How can a small protein cover a surface where greasy side chains lie right beside charged ones? Burying the greasy groups is usually favorable, but the charged groups give up their water only at a cost. That is the problem posed by a mostly helical site on the RCK C-terminal domain-containing protein from unclassified Theionarchaea.

The target sequence, which may be one domain of the protein: MLRDIIQEMKDTSELMIDLAFAALLFRDTEIAEDVQELEEQMDTLNYQAKMTVLELAQEVSREGLLSVLELINATENIADAAGEIASNVFRGEIHPIFKEAMQETEEVVTRFQISEESVLADQTLGELKLATKTGMHVFLVKRSKKYIINPEKNFRLQKGDIIFAEGPPEGKDQLEDLL

The starting design, a 63-residue minibinder that meets the site with two helices: MRRRRRDWRWDDRRRRIRRRLRRLARFLRAAMKSGDPSLIPKVMSILKHAIFFYAFWDRFIDI

A model of the two together, with the target as the first chain:
């Protein structure tokens, strides 16, 4: 019960981190709006987690629950910061250095949408062996209004999916050629 | 054998965490170069709390 709530807060905060990064890097207002919605969901989870801790404090040692409260607070602080970072997209104040910073390393972050003609459509990440063939690691998929973080190798790509990947610049070119 | 299975699962999870932290560090560097005073403390807050959470999460799961 409490463990499941904190697991959901962890998963949601991790998603918010990746979305805030993507929203700013790609100037994506839709993703930024989704971060704001997730921040509200985190508020609800935070309330539920703290209420559960208070209930448990009547039955178990409060010293152990202090550590749990610190975990809860950490996810809340992550969510607040991610929301504030994403809000910069709405203000249009995105410094071009963010794109330059991605070019200053041998590792790039790219966004790509799966079209009907793509050889990537209707195959799993494992079948495509993208990491082996291109060196690109898919860390986020946007499907309509849902997000899949760190999709597993059995995750099947579909037309219209937007994938976010990181890897060597040559891998980005190889992915673009598959388009 | 069991040790290798446990090590493989934890290694994979740790790799994903390391990738996320590396992306955040690159983002922090960009924020510092931008000179935007509002972004630096927010990225630092995410890094601080994510590192704290990951350090203690494994202990929580084992309980």
């Amino acid at each position: 019960m409490l463990r499941d709530i904190i697991q959901e807060m962890k998963d949601t905060s991790e998603l918010m981190i990746d979305l805030a990064f993507a929203a700013l890097l790609f100037r994506d207002t839709e993703i930024a709006e989704d971060v704001q919605e997730l921040e509200e969901q985190m508020d609800t989870l935070n309330y539920q987690a703290k209420m559960t801790v208070l209930e448990l404090a009547q039955e178990v040692s409060r010293e152990g629950l202090l550590s749990v409260l610190e975990l809860i607070n950490a996810t809340e602080n992550i969510a607040d910061a991610a929301g504030e970072i994403a809000s910069n997209v709405f203000r249009g104040e995105i410094h071009p250095i963010f794109k330059e910073a991605m070019q200053e390393t041998e590792e790039v972050v790219t966004r790509f949408q799966i079209s009907e003609e793509s050889v990537l459509a209707d195959q799993t990440l494992g079948e495509l062996k993208l990491a082996t063939k291109t060196g690109m690691h898919v860390f986020l998929v946007k499907r309509s209004k849902k997000y899949i973080i760190n999709p597993e190798k059995n995750f099947r790509l579909q037309k219209g999916d937007i994938i976010f990947a990181e890897g060597p610049p040559e891998g980005k070119d190889q992915l673009e050629d598959l388009l | 054998m069991r040790r290798r299975r446990r090590d493989w699962r934890w290694d994979d999870r740790r790799r994903r965490i390391r990738r996320r932290l590396r992306r955040l560090a690159r983002f922090l560097r960009a924020a510092m170069k931008s000179g935007d005073p509002s972004l630096i403390p927010k990225v630092m807050s995410i890094l601080k709390h994510a590192i704290f959470f990951y350090a203690f999460w494994d202990r929580f799961i084992d309980i």

All structures and outcomes here are computed predictions rather than measurements, and real binding may differ. Each design is made from the best one so far, called the template, and compared with it. Mutations are always in the binder.

What happens with Arg20→Gln, in the first helix?

Result: The design comes out far behind in the prediction. Arg20 forms salt bridges with the target's Glu14 and Asp18 and rests against its Ile17. With glutamine, the binder cannot be placed reliably, so there are no new contacts to read. A shorter, neutral side chain is probably a poor partner for two carboxylates.

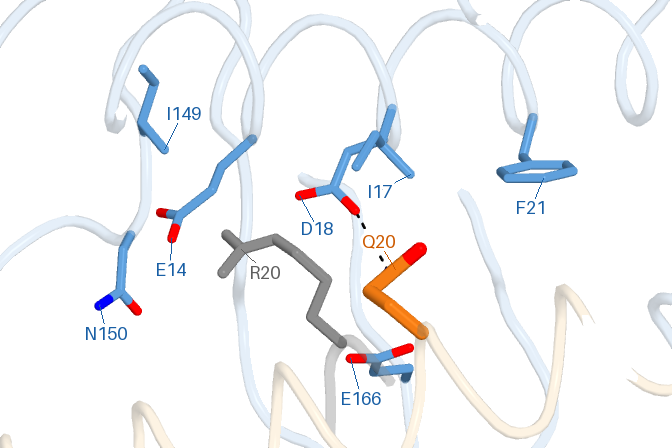
Arg20→Gln, with the old side chain in gray, the new one in orange and target residues, including Glu14, Ile17 and Asp18, in blue. Only one of the repeated predictions is pictured each time, with dashes for its possible hydrogen bonds; the text counts only contacts that most of the models share.

How does Tyr54→Phe, in the second helix, compare?

Result: It is predicted to bind far worse. Tyr54 lies against the target's Glu14 and hydrogen bonds to it, while the mutant has no dependable modelled position. Phenylalanine lacks only the hydroxyl, which suggests that this group is what makes a ring suitable beside the acid.

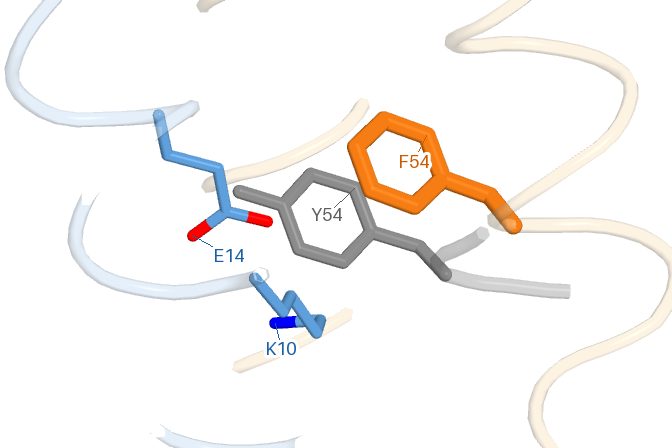
Tyr54→Phe beside the target's Lys10 and Glu14.

What about Trp8→Leu, early in the first helix?

Result: This design comes out ahead in the prediction and becomes the template. Neither side chain keeps a steady contact with the target. Elsewhere, binder Leu24 reaches the target's Phe21, binder Arg26 gains a salt bridge to Glu166, and binder Phe27 trades the target's Leu24 and Ile85 for Met102. Leucine favors helices, so the effect may be indirect, but contacts at position 8 do not explain it.

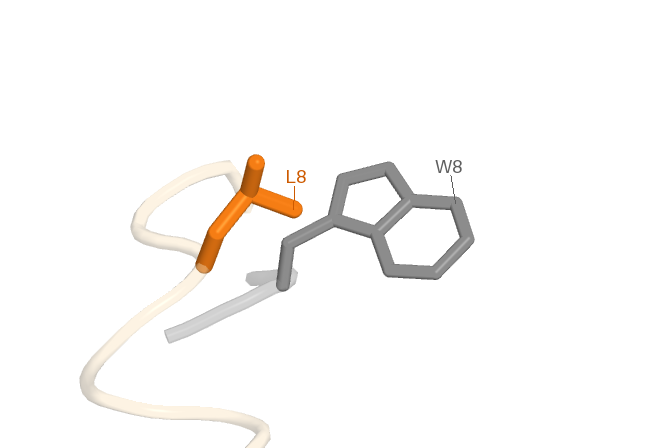
Trp8→Leu, with no target residue close enough to be drawn.

How do Ser38→Asn and His49→Asn fare together in the second helix?

Result: The pair is predicted to bind better, and both mutations join Leu8 in the template. Ser38 only grazes the target's Asn88, and Asn38 has no steady partner. Asn49 does what histidine did, lying against the target's Ala74, Asn77 and Ile78 with a hydrogen bond to Asn77. Packing elsewhere shifts in both directions, so the contacts offer no clear cause, and neither mutation can take the credit alone.

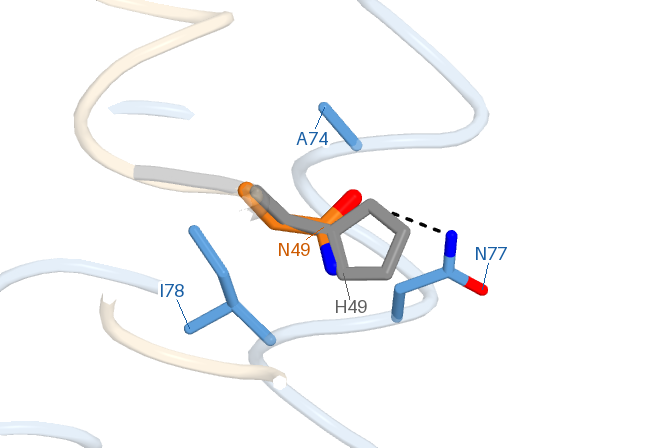
His49→Asn with the target's Ala74, Asn77 and Ile78.

What follows from Ser34→Asn in the first helix and Ser45→Gly in the second?

Result: The prediction puts this design far behind. Ser34 brushes the target's His95, Ile97 and Phe98, and Ser45 brushes its Asn77 and Ala81. The mutant yields no trustworthy arrangement. Glycine may loosen the helix, or asparagine may crowd its neighbors, but the two effects cannot be separated.

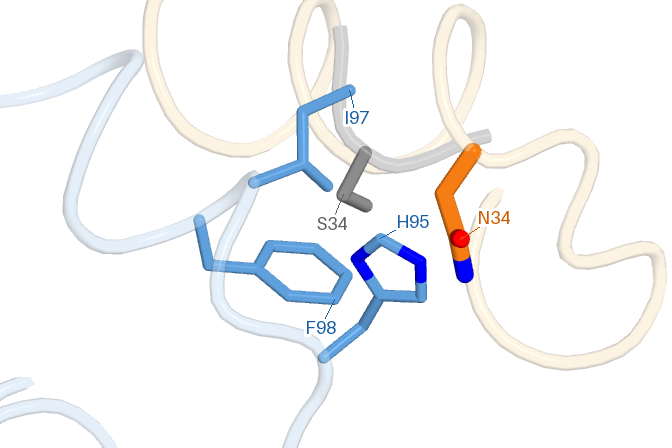
Ser34→Asn near the target's His95, Ile97 and Phe98.

What does Arg20→Gln do on the present template?

Result: It is predicted to bind far worse. Glutamine stays against the target's Ile17 and hydrogen bonds to the backbone of Glu14, but the salt bridges to Glu14 and Asp18 are gone. A neutral hydrogen bond appears to be a poor replacement for paired charges here.

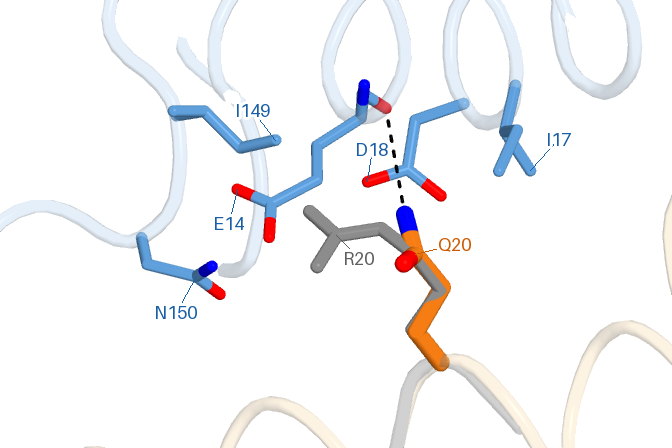
Arg20→Gln facing the target's Glu14, Ile17 and Asp18.

What if Leu24→Phe in the first helix accompanies Phe53→Leu in the second?

Result: The design comes out behind in the prediction. At binder position 24, the ring keeps the target's Ile17 and adds Phe21. At position 53, phenylalanine spans the target's Lys10, Leu71, Ala74 and Thr75, whereas leucine reaches only Thr75. Binder Arg20 and Ile46 also lose some packing. Either added bulk at one position or lost coverage at the other could be responsible.

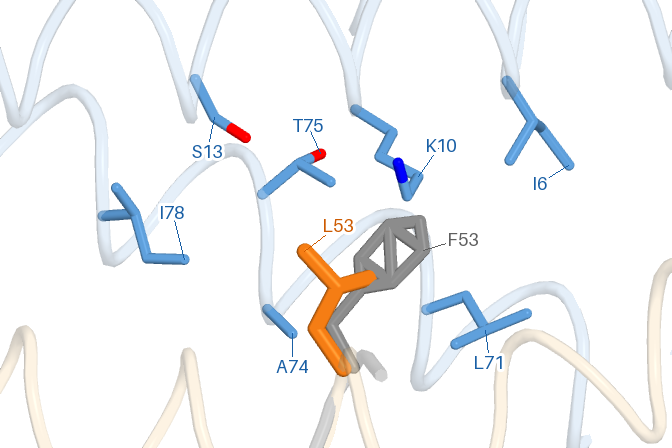
Phe53→Leu among the target's Lys10, Leu71, Ala74 and Thr75.

How does the second helix take Lys42→Met with Trp57→Arg?

Result: Predicted binding is far worse. Methionine lies against the target's Ala81, Glu84 and Ile85 as lysine did, though without a positive charge beside the acid. Trp57 covers the target's Ile6, Gln7 and Lys10, while arginine finds no lasting contact. Replacing a broad ring with a positive charge near that lysine is a plausible cause, although it is not tested alone.

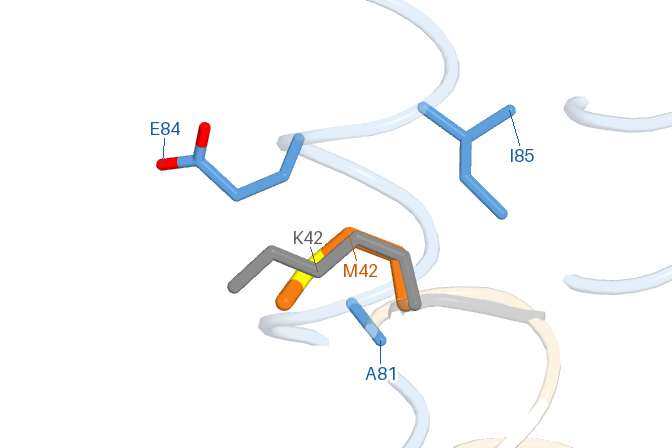
Lys42→Met alongside the target's Ala81, Glu84 and Ile85.

What comes of Arg20→Ile together with Leu39→Gln?

Result: This design falls far behind in the prediction. In the template, Arg20 pairs with the target's Glu14 and Asp18, and Leu39, in the second helix, nestles among the target's Leu24, Ile85 and Phe98. The mutant cannot be positioned with confidence. It offers a greasy group to the acids and a polar group to the greasy patch, and either mismatch could be costly.

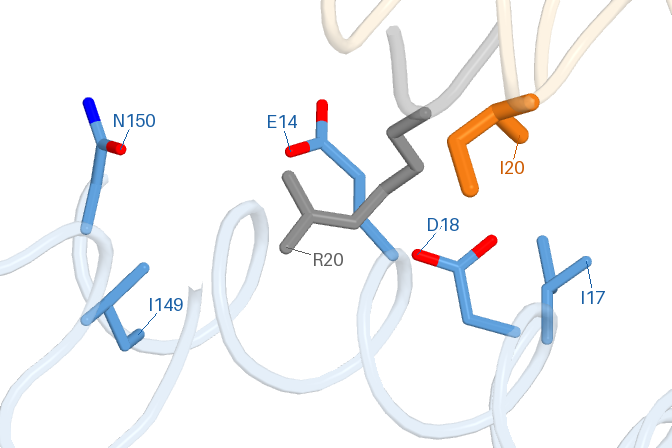
Arg20→Ile with the target's Glu14, Ile17 and Asp18.

What happens with Phe27→Tyr in the first helix and Phe56→Leu in the second?

Result: The design is predicted to bind better, and both mutations pass into the template. Tyr27 keeps the target's Phe21 and Phe98, and exchanges the target's Leu24 and Ile85 for Leu25, Met102 and Val109. No hydrogen bond to the target appears for its hydroxyl. Leu56 retains the target's Leu71 and adds Ser67, while binder Leu24, Ala31 and Ser34 settle against the target's Phe21, Phe98 and Ile97, respectively. A better hydrophobic fit seems likely, though each mutation's share is unknown.

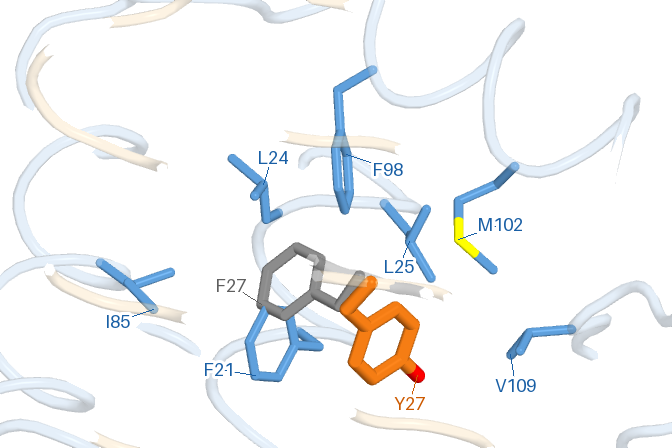
Phe27→Tyr among the target's Phe21, Leu25, Phe98, Met102 and Val109.

Where do Arg19→Glu, in the first helix, and Asn49→His leave the design?

Result: They leave it far behind in the prediction. Arg19 leans on the target's His137, which glutamate hardly reaches, while histidine at 49 keeps the same partners as asparagine. Binder Arg20 also loses its salt bridge to the target's Glu14. The new negative charge may distract this neighboring arginine, but a cost from histidine cannot be excluded.

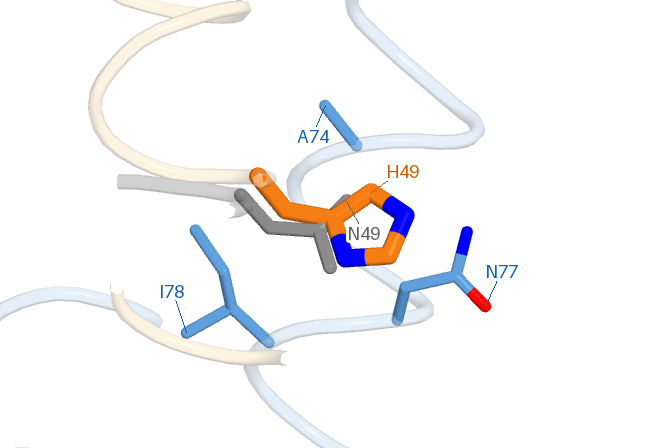
Asn49→His beside the target's Ala74, Asn77 and Ile78.

What about Arg20→Trp with Ile61→Gln, in the binder's tail?

Result: The pair is predicted to bind far worse. Tryptophan lies against the target's Glu14 and Ile17 but cannot form arginine's salt bridges. Binder Tyr27 gains a hydrogen bond to the target's Asp18 and leaves Phe98. Position 61 only skims the target's Arg3 either way, so the lost charge at 20 is the likelier cause.

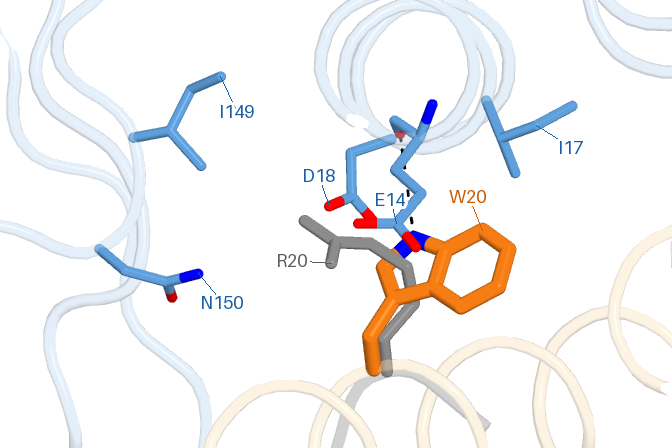
Arg20→Trp near the target's Glu14, Ile17 and Asp18.

How does Arg2→Val, at the start of the first helix, combine with Arg20→Gln?

Result: In the prediction, the combination ends far behind. Position 2 has no steady target contact before or after. Gln20 touches the target's Glu14 and hydrogen bonds to its backbone, but the salt bridges vanish, and binder Tyr27 and Ala31 both leave the target's Phe98. The outcome resembles that of Arg20→Gln alone.

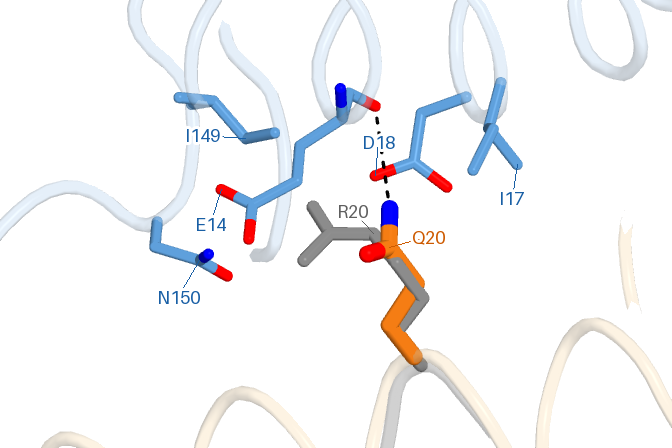
Arg20→Gln beside the target's Glu14, Ile17 and Asp18.

And if Met1→Val, at the binder's tip, accompanies Arg20→Gln?

Result: This design is also predicted to bind far worse. Neither methionine nor valine holds on to the target. Gln20 is left with only a hydrogen bond to the backbone of the target's Glu14, so the missing salt bridges are again the simplest explanation.

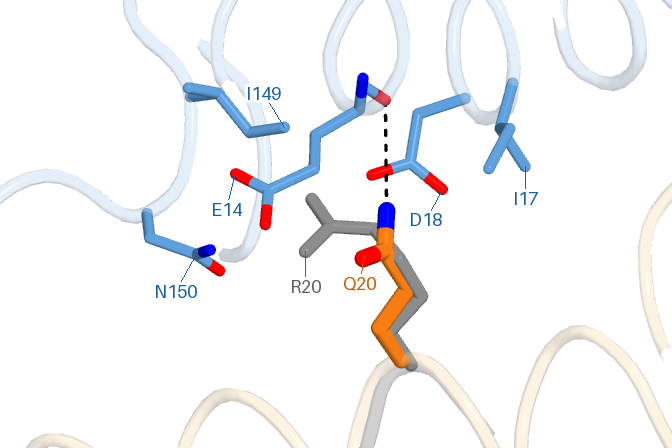
Arg20→Gln with the target's Glu14, Asp18 and Asn150.

What does Met1→Val give when paired with Tyr54→Phe?

Result: The design trails far behind in the prediction. Position 1 still has no steady partner. Phe54 loses tyrosine's hydrogen bond to the target's Glu14 and only brushes that residue and Lys10. Together with the earlier single mutation, this suggests that the hydroxyl helps hold the ring against the target.

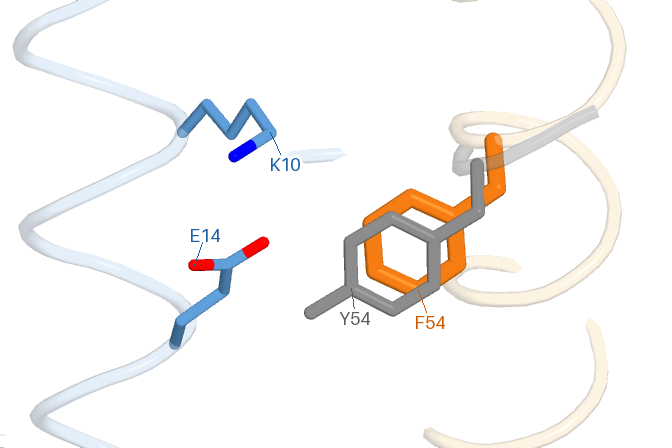
Tyr54→Phe near the target's Lys10 and Glu14.

What does Phe53→Leu do by itself?

Result: It comes out about level in the prediction, and the template stays. Leucine keeps the target's Thr75 but gives up Lys10, Leu71 and Ala74, so the ring's wider reach seems dispensable. This points toward Leu24→Phe as the burden in the earlier pair, although the template has since changed.

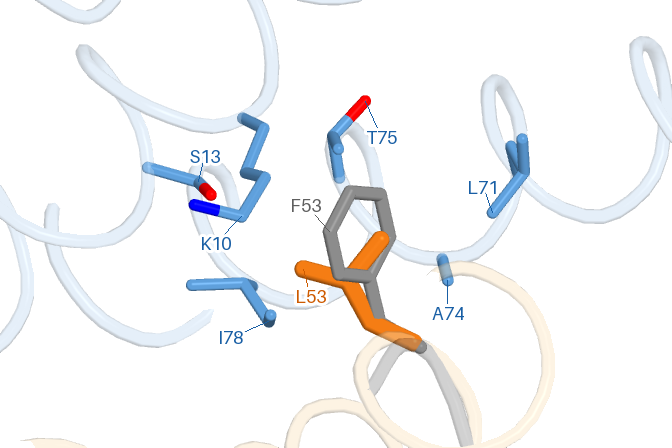
Phe53→Leu with the target's Lys10, Leu71, Ala74 and Thr75.

How does Asp7→Arg, early in the first helix, fare with Arg20→Gln?

Result: The design is predicted to bind worse. Position 7 makes no steady contact with either charge. Gln20 loses the salt bridges, but here it hydrogen bonds to the target's Asp18 as well as the Glu14 backbone. That bond, or the added positive charge at 7, may explain why the setback is smaller than in other Gln20 designs.

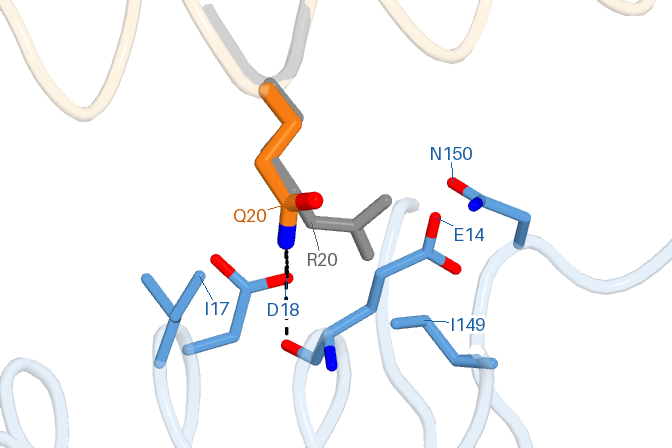
Arg20→Gln alongside the target's Glu14, Ile17 and Asp18.

What happens when Asp7→Arg is paired with Phe53→Leu?

Result: Predicted binding is about unchanged, and neither mutation is kept. Arg7 finds no steady partner, and Leu53 again retains only the target's Thr75. Binder Lys33 loses its salt bridge to the target's Glu104 with no evident penalty, a hint that charge pairs are not all equally valuable.

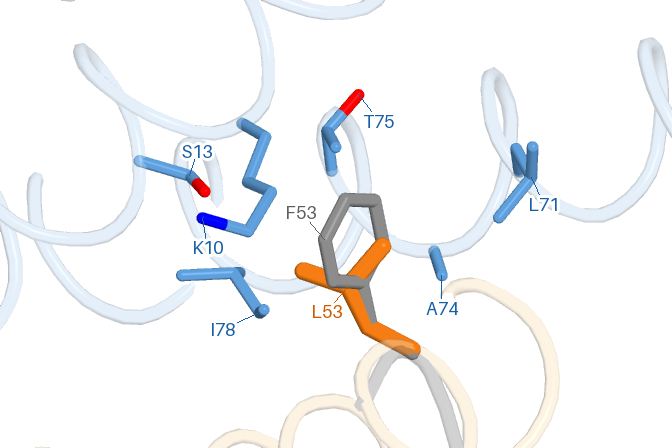
Phe53→Leu beside the target's Lys10, Leu71, Ala74 and Thr75.

The best design overall carries Trp8→Leu, Phe27→Tyr, Ser38→Asn, His49→Asn and Phe56→Leu. It is predicted to bind far better than the start, and its interface is modelled with confidence.

Its sequence: MRRRRRDLRWDDRRRRIRRRLRRLARYLRAAMKSGDPNLIPKVMSILKNAIFFYALWDRFIDI

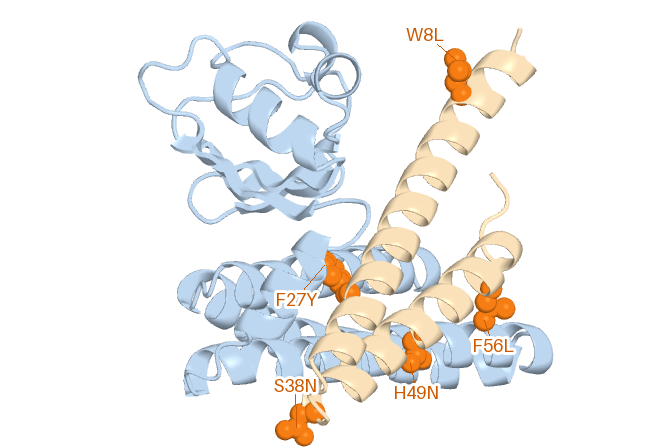
The whole final complex, with the target in pale blue, the binder in pale orange and the side chains that differ from the start as orange spheres.

What, then, does this target want? Above all, the predictions favor specific polar partners for its Glu14 and Asp18: an arginine at binder position 20 that pairs with both, and a tyrosine at 54 that offers Glu14 a hydroxyl. Binder Arg23 and Arg26 extend the charge pairing across the target's Asp18, Glu107 and Glu166, although neither is tested by mutation.

Around these charges, the favored design covers the hydrophobic surface. Binder Leu24, Tyr27, Leu39 and Ile46 meet the patch formed by the target's Ile17, Phe21, Ile85 and Phe98, while binder Leu56, Trp57 and Phe60 gather around its Leu71. At position 49, asparagine supplies a hydrogen bond to the target's Asn77. Position 53 accepts phenylalanine or leucine, and leucine is preferred to tryptophan at 8, away from the interface.

The predictions most clearly disfavor removing the charge at 20 or the hydroxyl at 54. With less certainty, because the mutations come in pairs, they also argue against an acid at 19, a ring at 24, a polar side chain at 39, glycine at 45 and a positive charge in place of the ring at 57.